# Antibody substitutions against a bacterial thioredoxin-like protein

The starting design was an antibody Fv set against a bacterial thioredoxin-like fold domain-containing protein. VH lay along a target helix and the loop after it, while VL met a neighbouring strand and loop. All structures and outcomes here came from prediction, with no binding measured.

Target sequence: MKIEVLGSGCPRCHTLEKNARQAVQLLGLNAEVEHVTNLQHSIKRMQEVRAMSTPALVVDGKLVLQGKVPSATELVQLLASEVATQQG

Starting design: VH: QVQLQQSGPRLVRPSQTLSLTCAISGDSVSNGLNWWSWIRQSPSRGLEWLGRTLVGENIYNDYAVSVKSRITVNPDTSRNQFTLQLNSVTPEDTALYYCARSDLLKDGNAFDYWGQGTLVTVSS VL: QSALTQPASVSGSPGQSITISCTGTSSDIGQYDSVSWYQQHPDKAPKVLLYDLSERPSGVSSRFSGSKSGNTASLTISGLQAEDQADYHCSSLASNSEIVFGGGTKLTVL

Co-folded model of the target and the binder:
Amino acid sequence: MKIEVLGSGCPRCHTLEKNARQAVQLLGLNAEVEHVTNLQHSIKRMQEVRAMSTPALVVDGKLVLQGKVPSATELVQLLASEVATQQG
Amino acid sequence: QVQLQQSGPRLVRPSQTLSLTCAISGDSVSNGLNWWSWIRQSPSRGLEWLGRTLVGENIYNDYAVSVKSRITVNPDTSRNQFTLQLNSVTPEDTALYYCARSDLLKDGNAFDYWGQGTLVTVSS
Amino acid sequence: QSALTQPASVSGSPGQSITISCTGTSSDIGQYDSVSWYQQHPDKAPKVLLYDLSERPSGVSSRFSGSKSGNTASLTISGLQAEDQADYHCSSLASNSEIVFGGGTKLTVL
Repeated sequence: MKIEVLGSGCPRCHTLEKNARQAVQLLGLNAEVEHVTNLQHSIKRMQEVRAMSTPALVVDGKLVLQGKVPSATELVQLLASEVATQQG
Repeated sequence: QVQLQQSGPRLVRPSQTLSLTCAISGDSVSNGLNWWSWIRQSPSRGLEWLGRTLVGENIYNDYAVSVKSRITVNPDTSRNQFTLQLNSVTPEDTALYYCARSDLLKDGNAFDYWGQGTLVTVSS
Repeated sequence: QSALTQPASVSGSPGQSITISCTGTSSDIGQYDSVSWYQQHPDKAPKVLLYDLSERPSGVSSRFSGSKSGNTASLTISGLQAEDQADYHCSSLASNSEIVFGGGTKLTVL
């Protein structure tokens, strides 16, 4: 599982990255979390996934969240739902 | 510095195509950083987002469900502008039309620059 | 279809604080912090006051602040001034990446 955090590198982007890493740990997921810090690459990724707001969270190429910074607990529920979808 | 200048006809007959142009100065339609939108305003429905375009390596378009079957938004990089085409208009399409810009990296749903507005009347 | 609901009008006296509400659903305001507010004077295009719920663009007074609770966003204007008399619109990102607006609120300064 690959998780991307997209945005401009603002504090909200860093908070989302932190919360996503915590949610991965709480779920025991074998997932790679990457905060895309190269601005040109982040812009290109946002265009490709049609993100309209920052920060954005992308799971295995799918835009699952944008324009909000959920708590780690909220992200546990979101990521668990994504794992179930991929297994179904 | 960034300015959006609108042009196009103010009177359109029912069943015809409404066409408007938004010319951009101080910025580039193809900079890959901005969404370029059309928004209309009427007394009965207020502000209504219609669609947008973004020009990066590819061209991306999104349209509101309410007009998706009738709308096209086209960028023109050579003239640094983008256009609205709305087909098969009815009097319910009478509105003040705006073009507007938003920033992909801040809030792509927040419009920081607007054109001056074009009042389009659909009437026989 | 899922227009955001704003009061048709609000009023206040100079120096007071007023709040304009914008109520949506769990598919827009309840789901996203991508909420914007616009001020529109007569015969002018809207001007963005706030984006990302509470962020002020350069040049916008700190008298304007934004928040939300559940499915309702709020614009608060403190230290009300005569030039604040205008129409105010809210907008939100919605599911399917559409943008929805409220019906607008006319603010009268008495």

Residues are numbered sequentially along each chain. VH covered target Ile43 and Gln47 on the helix and Arg50 and Met52 in the loop. VL touched target Gln66 and Gly67 and formed a salt bridge with target Arg12.

## Round 1: VH Leu33 to Glu, VH Leu105 to Phe

VH received glutamate in place of Leu33 and phenylalanine in place of Leu105. Both leucines had touched target Ile43, and Leu105 also met target Leu39. Predicted affinity fell, and the starting design stayed. The variant could not be placed reliably, leaving it unclear whether charge or bulk was responsible.

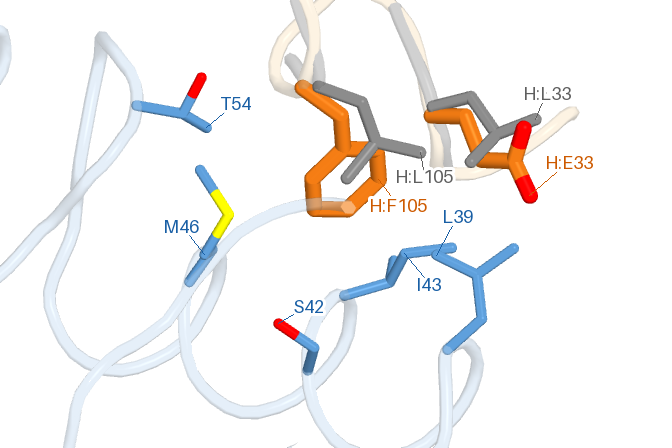
VH Glu33 and Phe105 (orange) are overlaid on the earlier pose's leucines (gray), near target Leu39, Ile43 and Met46 (blue). The close-ups each come from a single predicted structure, whose polar contacts are dashed; the text goes by what most predictions agree on, which may be fewer bonds.

## Round 2: VL Tyr32 to Phe, VL Ser97 to Asp

VL took phenylalanine in place of Tyr32, which rested against target Gln66, and aspartate in place of Ser97, which grazed it. The predicted effect was strongly negative, and both were dropped. No dependable pose emerged, and the lost hydroxyl could not be separated from the added charge.

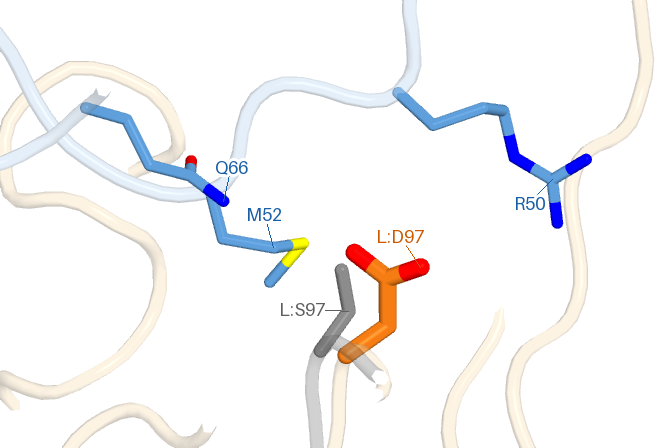
Aspartate in place of VL Ser97 is laid onto the earlier pose near target Arg50, Met52 and Gln66.

## Round 3: VL Ser34 to Ala

Alanine in place of VL Ser34 removed a hydroxyl where CDR-L1 brushed target Ser53 and Gly67. Predicted affinity rose, making this the best design so far. Alanine kept those faint contacts, VL Leu93 gained packing against target Met52, and VL Asp52 lost its salt bridge to target Arg12. The benefit may have come from a small resettling of VL.

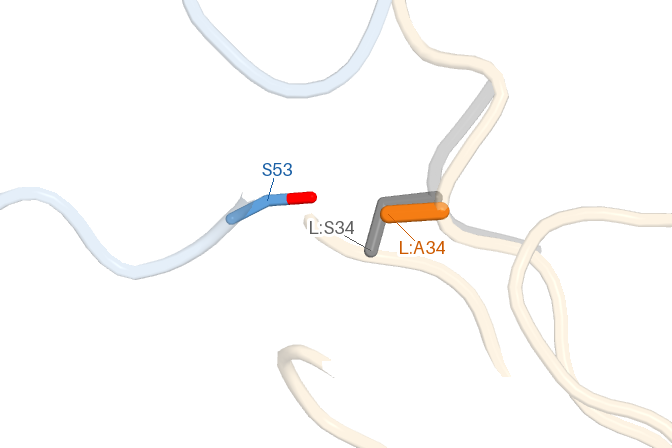
Alanine in place of VL Ser34 is shown beside target Ser53.

## Round 4: VH Leu54 to Val, VL Leu93 to Tyr

Valine in place of VH Leu54 shortened a side chain touching target Gln47, while tyrosine in place of VL Leu93 enlarged one touching target Met52 and Gln66. This much poorer predicted binder was set aside. Its placement was uncertain, so lost reach and crowding remained only possibilities.

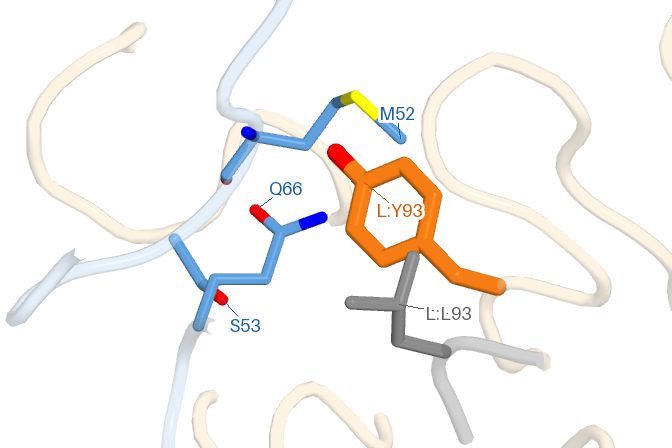
Tyrosine in place of VL Leu93 appears with target Met52, Ser53 and Gln66.

## Round 5: VH Trp35 to Ile

Isoleucine in place of VH Trp35 removed a large CDR-H1 ring from against target Met52. The substitution was predicted to be harmless but offered no clear gain, so tryptophan stayed. Isoleucine still met the methionine, suggesting that a smaller hydrophobic group sufficed.

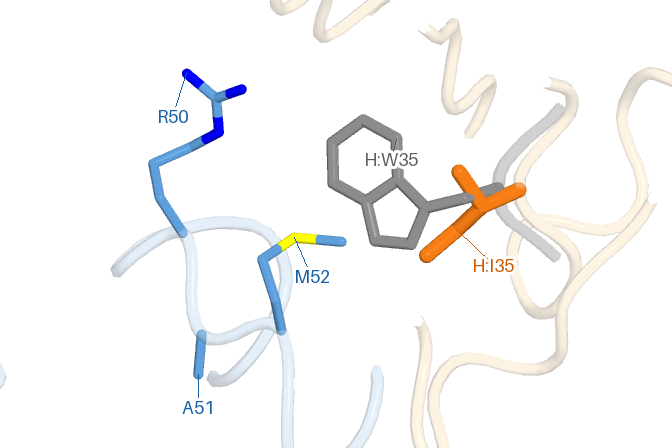
Isoleucine in place of VH Trp35 is shown near target Arg50, Ala51 and Met52.

## Round 6: VH Tyr60 to Gln

CDR-H2 received glutamine in place of VH Tyr60, which lay against target Gln47 and Arg50. Predicted affinity was lower, and tyrosine was retained. Glutamine only skimmed both residues, and VH Leu104 lost its packing with target Met46. A broad ring probably supported these long target side chains better than a flexible amide.

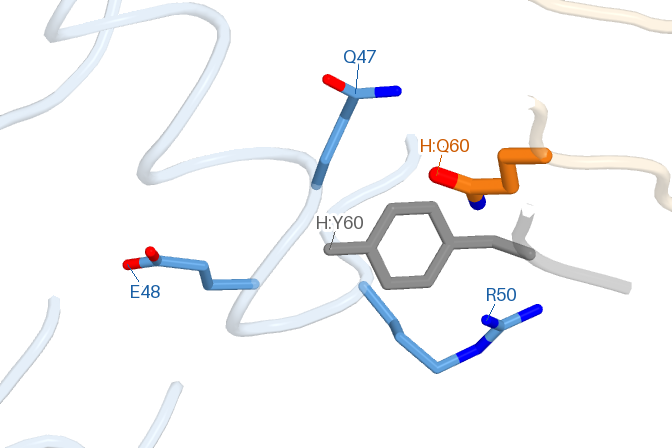
Glutamine in place of VH Tyr60 appears with target Gln47, Glu48 and Arg50.

## Round 7: VH Leu105 to Gly, VH Asn109 to Thr

CDR-H3 took glycine in place of VH Leu105 and threonine in place of VH Asn109. The leucine had contacted target Gly7, Leu39 and Ile43, with a backbone hydrogen bond to target Thr54; the asparagine had grazed target Met52. The pair was predicted to be harmful and was dropped.

Glycine made just a backbone hydrogen bond to target Ser8, and threonine brushed target Met52 and Ser53. VH Trp35 also lost its packing with that methionine. Lost hydrophobic contact plausibly outweighed gains elsewhere, including the restored salt bridge to target Arg12.

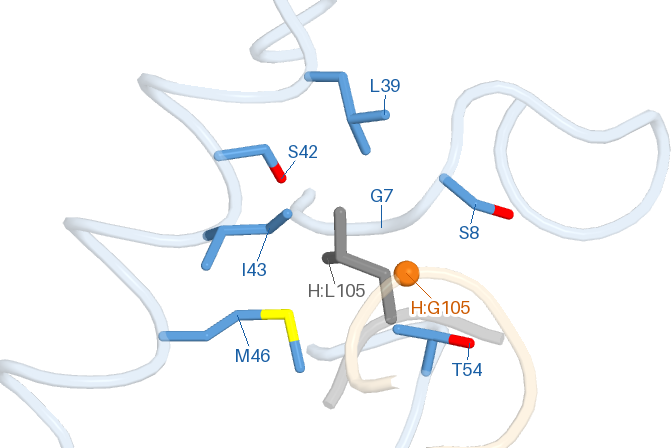
Glycine in place of VH Leu105 is shown among target Gly7, Ser8, Leu39, Ile43 and Thr54.

## Round 8: VH Tyr60 to Arg

Arginine in place of VH Tyr60 again changed the partner of target Gln47 and Arg50. Predicted affinity fell sharply, so tyrosine remained. There was no trustworthy pose, but repulsion from target Arg50 may have compounded the loss of the ring.

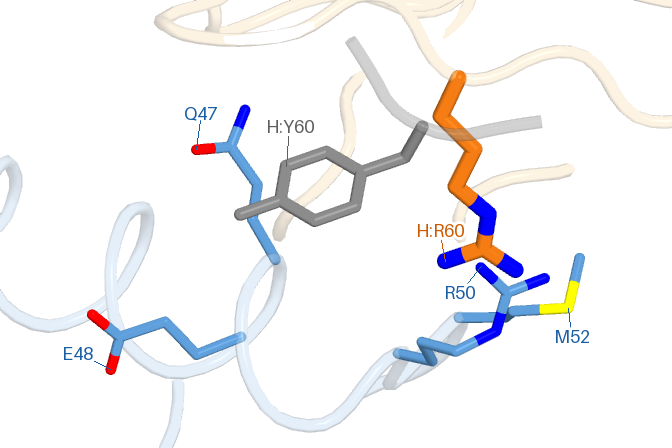
Arginine in place of VH Tyr60 appears with target Gln47, Glu48, Arg50 and Met52.

## Round 9: VL Ser97 to Asn

CDR-L3 received asparagine in place of VL Ser97, which by now lightly touched target Met52. The predicted effect was positive, and the substitution was carried forward. Asparagine lay against the methionine and hydrogen-bonded to target Gln66 and the backbone of target Arg50. Its amide, both a donor and an acceptor, apparently reached partners that serine was too short to engage.

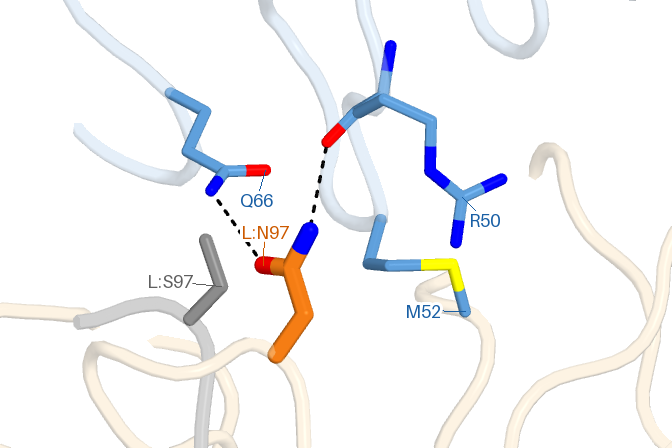
Asparagine in place of VL Ser97 is shown with target Arg50, Met52 and Gln66.

## Round 10: VL Tyr32 to Leu

Leucine in place of VL Tyr32 exchanged the ring against target Gln66 for a branched side chain. Predicted affinity was far lower, and the variant was discarded. Leucine still met that glutamine, although VH Leu105 lost its packing with target Gly7. These modest contact changes did not explain so large a fall.

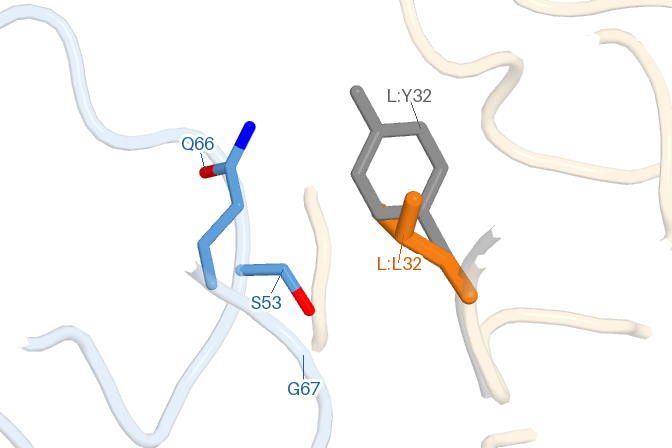
Leucine in place of VL Tyr32 appears beside target Ser53, Gln66 and Gly67.

## Round 11: VH Asn31 to Arg, VH Asp107 to Glu

VH took arginine in place of Asn31 and glutamate in place of Asp107, neither of which had consistently touched the target. The result was a poorer predicted binder and was not kept. Arginine merely grazed target Gln40 and glutamate found no stable partner, leaving the decline unexplained.

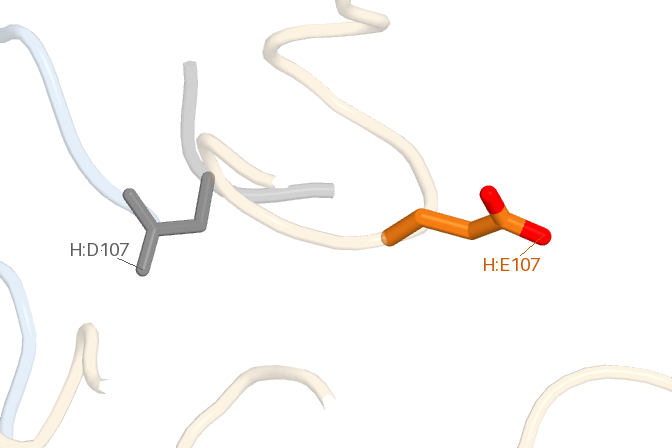
Glutamate in place of VH Asp107 is shown with the old binder laid onto the new pose and no target residue close enough to draw.

## Round 12: VH Leu33 to Phe, VL Gln31 to Asp

Phenylalanine in place of VH Leu33 came with aspartate in place of VL Gln31. The leucine had rested on target Ile43, and the glutamine had brushed target Lys68. Together they were predicted to be very harmful, and neither was kept.

Aspartate formed a salt bridge with the lysine, but phenylalanine held no lasting contact, and VH Leu105 lost its packing with target Gly7. The new charge pair may have been insufficient compensation for lost packing.

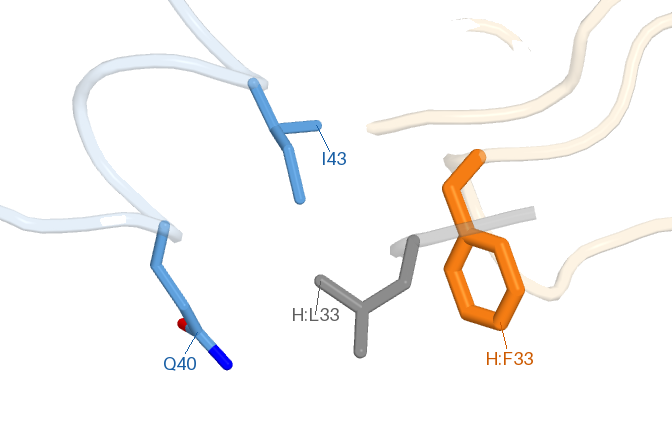
Phenylalanine in place of VH Leu33 appears with target Gln40 and Ile43.

## Round 13: VH Arg52 to Leu

Leucine in place of VH Arg52 shortened and neutralized a CDR-H2 side chain lying against target Met52. Predicted affinity fell steeply, and arginine stayed. Leucine scarcely reached the methionine, and VH Leu105 again lost its packing with target Gly7. In this setting, new contacts elsewhere, including VL Ile99 against target Met52, apparently could not compensate.

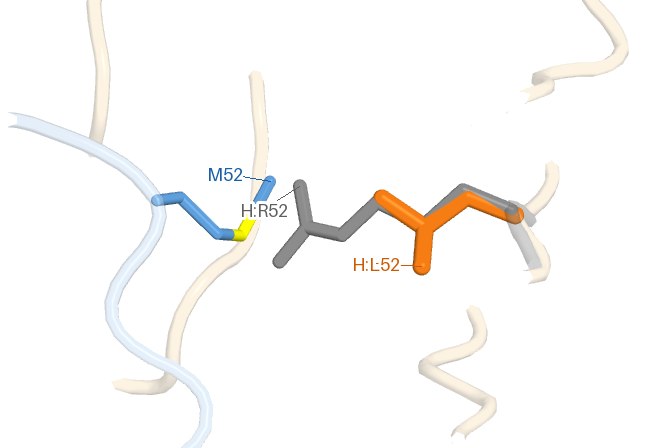
Leucine in place of VH Arg52 is shown near target Met52, with the old binder laid onto the new pose.

## Round 14: VH Trp35 to Ile, VH Asp107 to Gly

VH received isoleucine in place of Trp35, then touching target Gln47 and Met52, and glycine in place of Asp107, which lacked a regular partner. Predicted affinity was higher, and both entered the best design so far.

Isoleucine retained the methionine contact, and glycine lightly touched the same residue. Because isoleucine alone had been neutral, glycine may have helped by removing charge or freeing the backbone, although VL had also changed since that comparison.

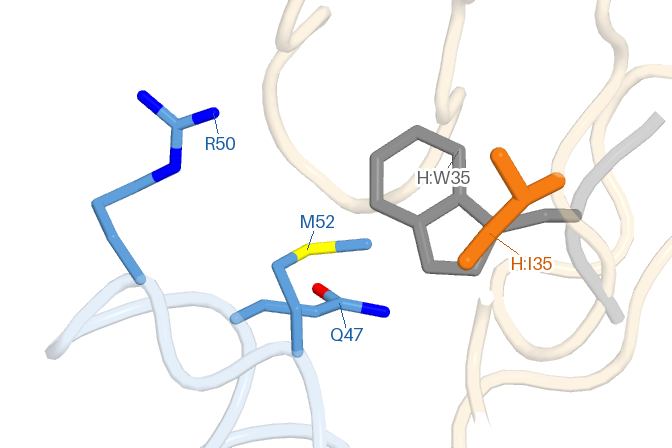
Isoleucine in place of VH Trp35 appears with target Gln47, Arg50 and Met52.

## Round 15: VH Gly32 to Gln

Glutamine in place of VH Gly32 added a side chain where the CDR-H1 backbone hydrogen-bonded to target Gln47. Predicted affinity was essentially unchanged, and glycine was retained. The bond persisted, presumably because it needed no particular side chain.

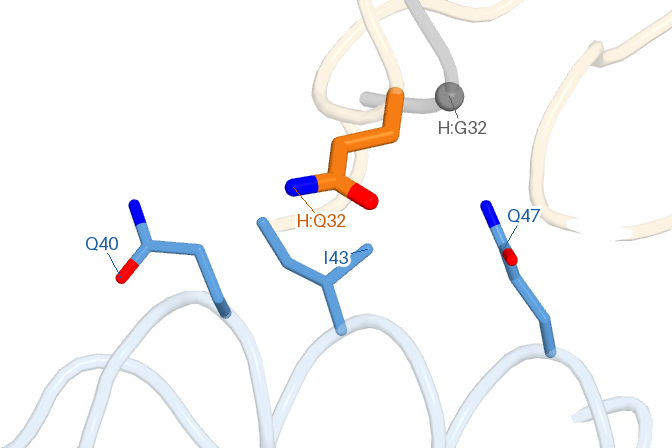
Glutamine in place of VH Gly32 is shown near target Gln40, Ile43 and Gln47.

## Round 16: VH Leu33 to Glu, VH Arg52 to Leu

VH took glutamate in place of Leu33, which contacted target Ile43, and leucine in place of Arg52, which contacted target Met52. The combination was predicted to be helpful and was carried forward.

Both new residues packed against those same partners, glutamate presumably through its methylene groups. VH Leu104 shifted from target Met52 to Ile43, VH Ile35 lost its methionine contact, and VH Glu57 approached the like-charged target Glu48. Leucine now sat more closely against the methionine than in round 13, perhaps because the accompanying glutamate or the round 14 substitutions had changed the fit.

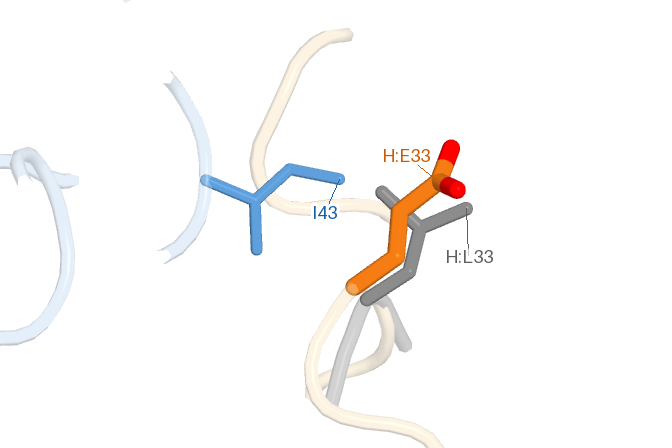
Glutamate in place of VH Leu33 appears beside target Ile43.

## Round 17: VL Tyr32 to Pro

Proline in place of VL Tyr32 removed the aromatic partner of target Gln66. The predicted effect was negative, so tyrosine stayed. Proline made no persistent target contact, and VH packing rearranged around target Ile43, Met46 and Met52. Proline probably lacked the necessary reach and may also have constrained CDR-L1.

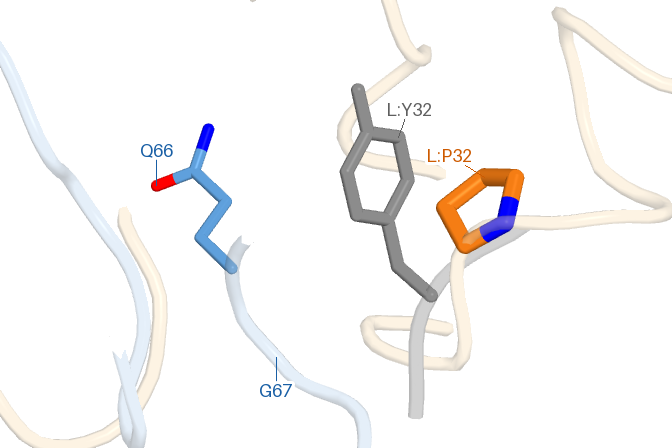
Proline in place of VL Tyr32 is shown with target Gln66 and Gly67.

## The final design

The round 16 variant was best overall, a far better predicted binder than the start, with a confidently modelled interface. It carried VH Glu33, Ile35, Leu52 and Gly107, with VL Ala34 and Asn97.

Final sequence: VH: QVQLQQSGPRLVRPSQTLSLTCAISGDSVSNGENIWSWIRQSPSRGLEWLGLTLVGENIYNDYAVSVKSRITVNPDTSRNQFTLQLNSVTPEDTALYYCARSDLLKGGNAFDYWGQGTLVTVSS VL: QSALTQPASVSGSPGQSITISCTGTSSDIGQYDAVSWYQQHPDKAPKVLLYDLSERPSGVSSRFSGSKSGNTASLTISGLQAEDQADYHCSSLASNNEIVFGGGTKLTVL

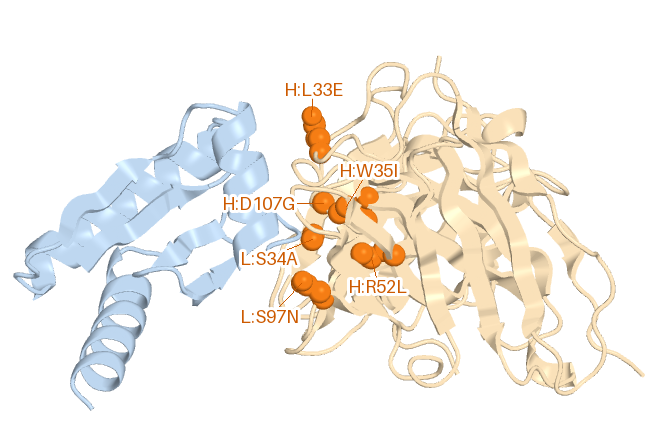
The whole final complex is shown with the target pale blue, the binder pale orange and side chains differing from the start as orange spheres.

## What this target wants from a binder

The predictions favored hydrophobic cover for target Met52, supplied by VH Leu52 and VL Ile99, and for target Ile43 and Met46, supplied between them by VH Leu104 and Leu105. They preferred tyrosine at VH 60, against target Gln47 and Arg50, and at VL 32, against target Gln66.

Around this packing, they favored a neutral hydrogen-bonding amide at VL 97 and small residues at VL 34 and, less certainly, VH 107. Salt bridges joined VH Glu57, VH Asp62 and VL Asp33 to target Lys44, Arg50 and Arg12, respectively. The backbones of VH Gly32, VH Gly108 and VL Asp33 added hydrogen bonds.

The predictions argued against replacing either tyrosine, especially with arginine at VH 60 or leucine at VL 32. Aromatic residues at VH 33, VH 105 or VL 93, and glycine at VH 105, also fared poorly, though each was tried only in a pair. Leucine at VH 52 was favored only alongside VH Glu33, Ile35 and Gly107, so the predictions gave no support for introducing it alone.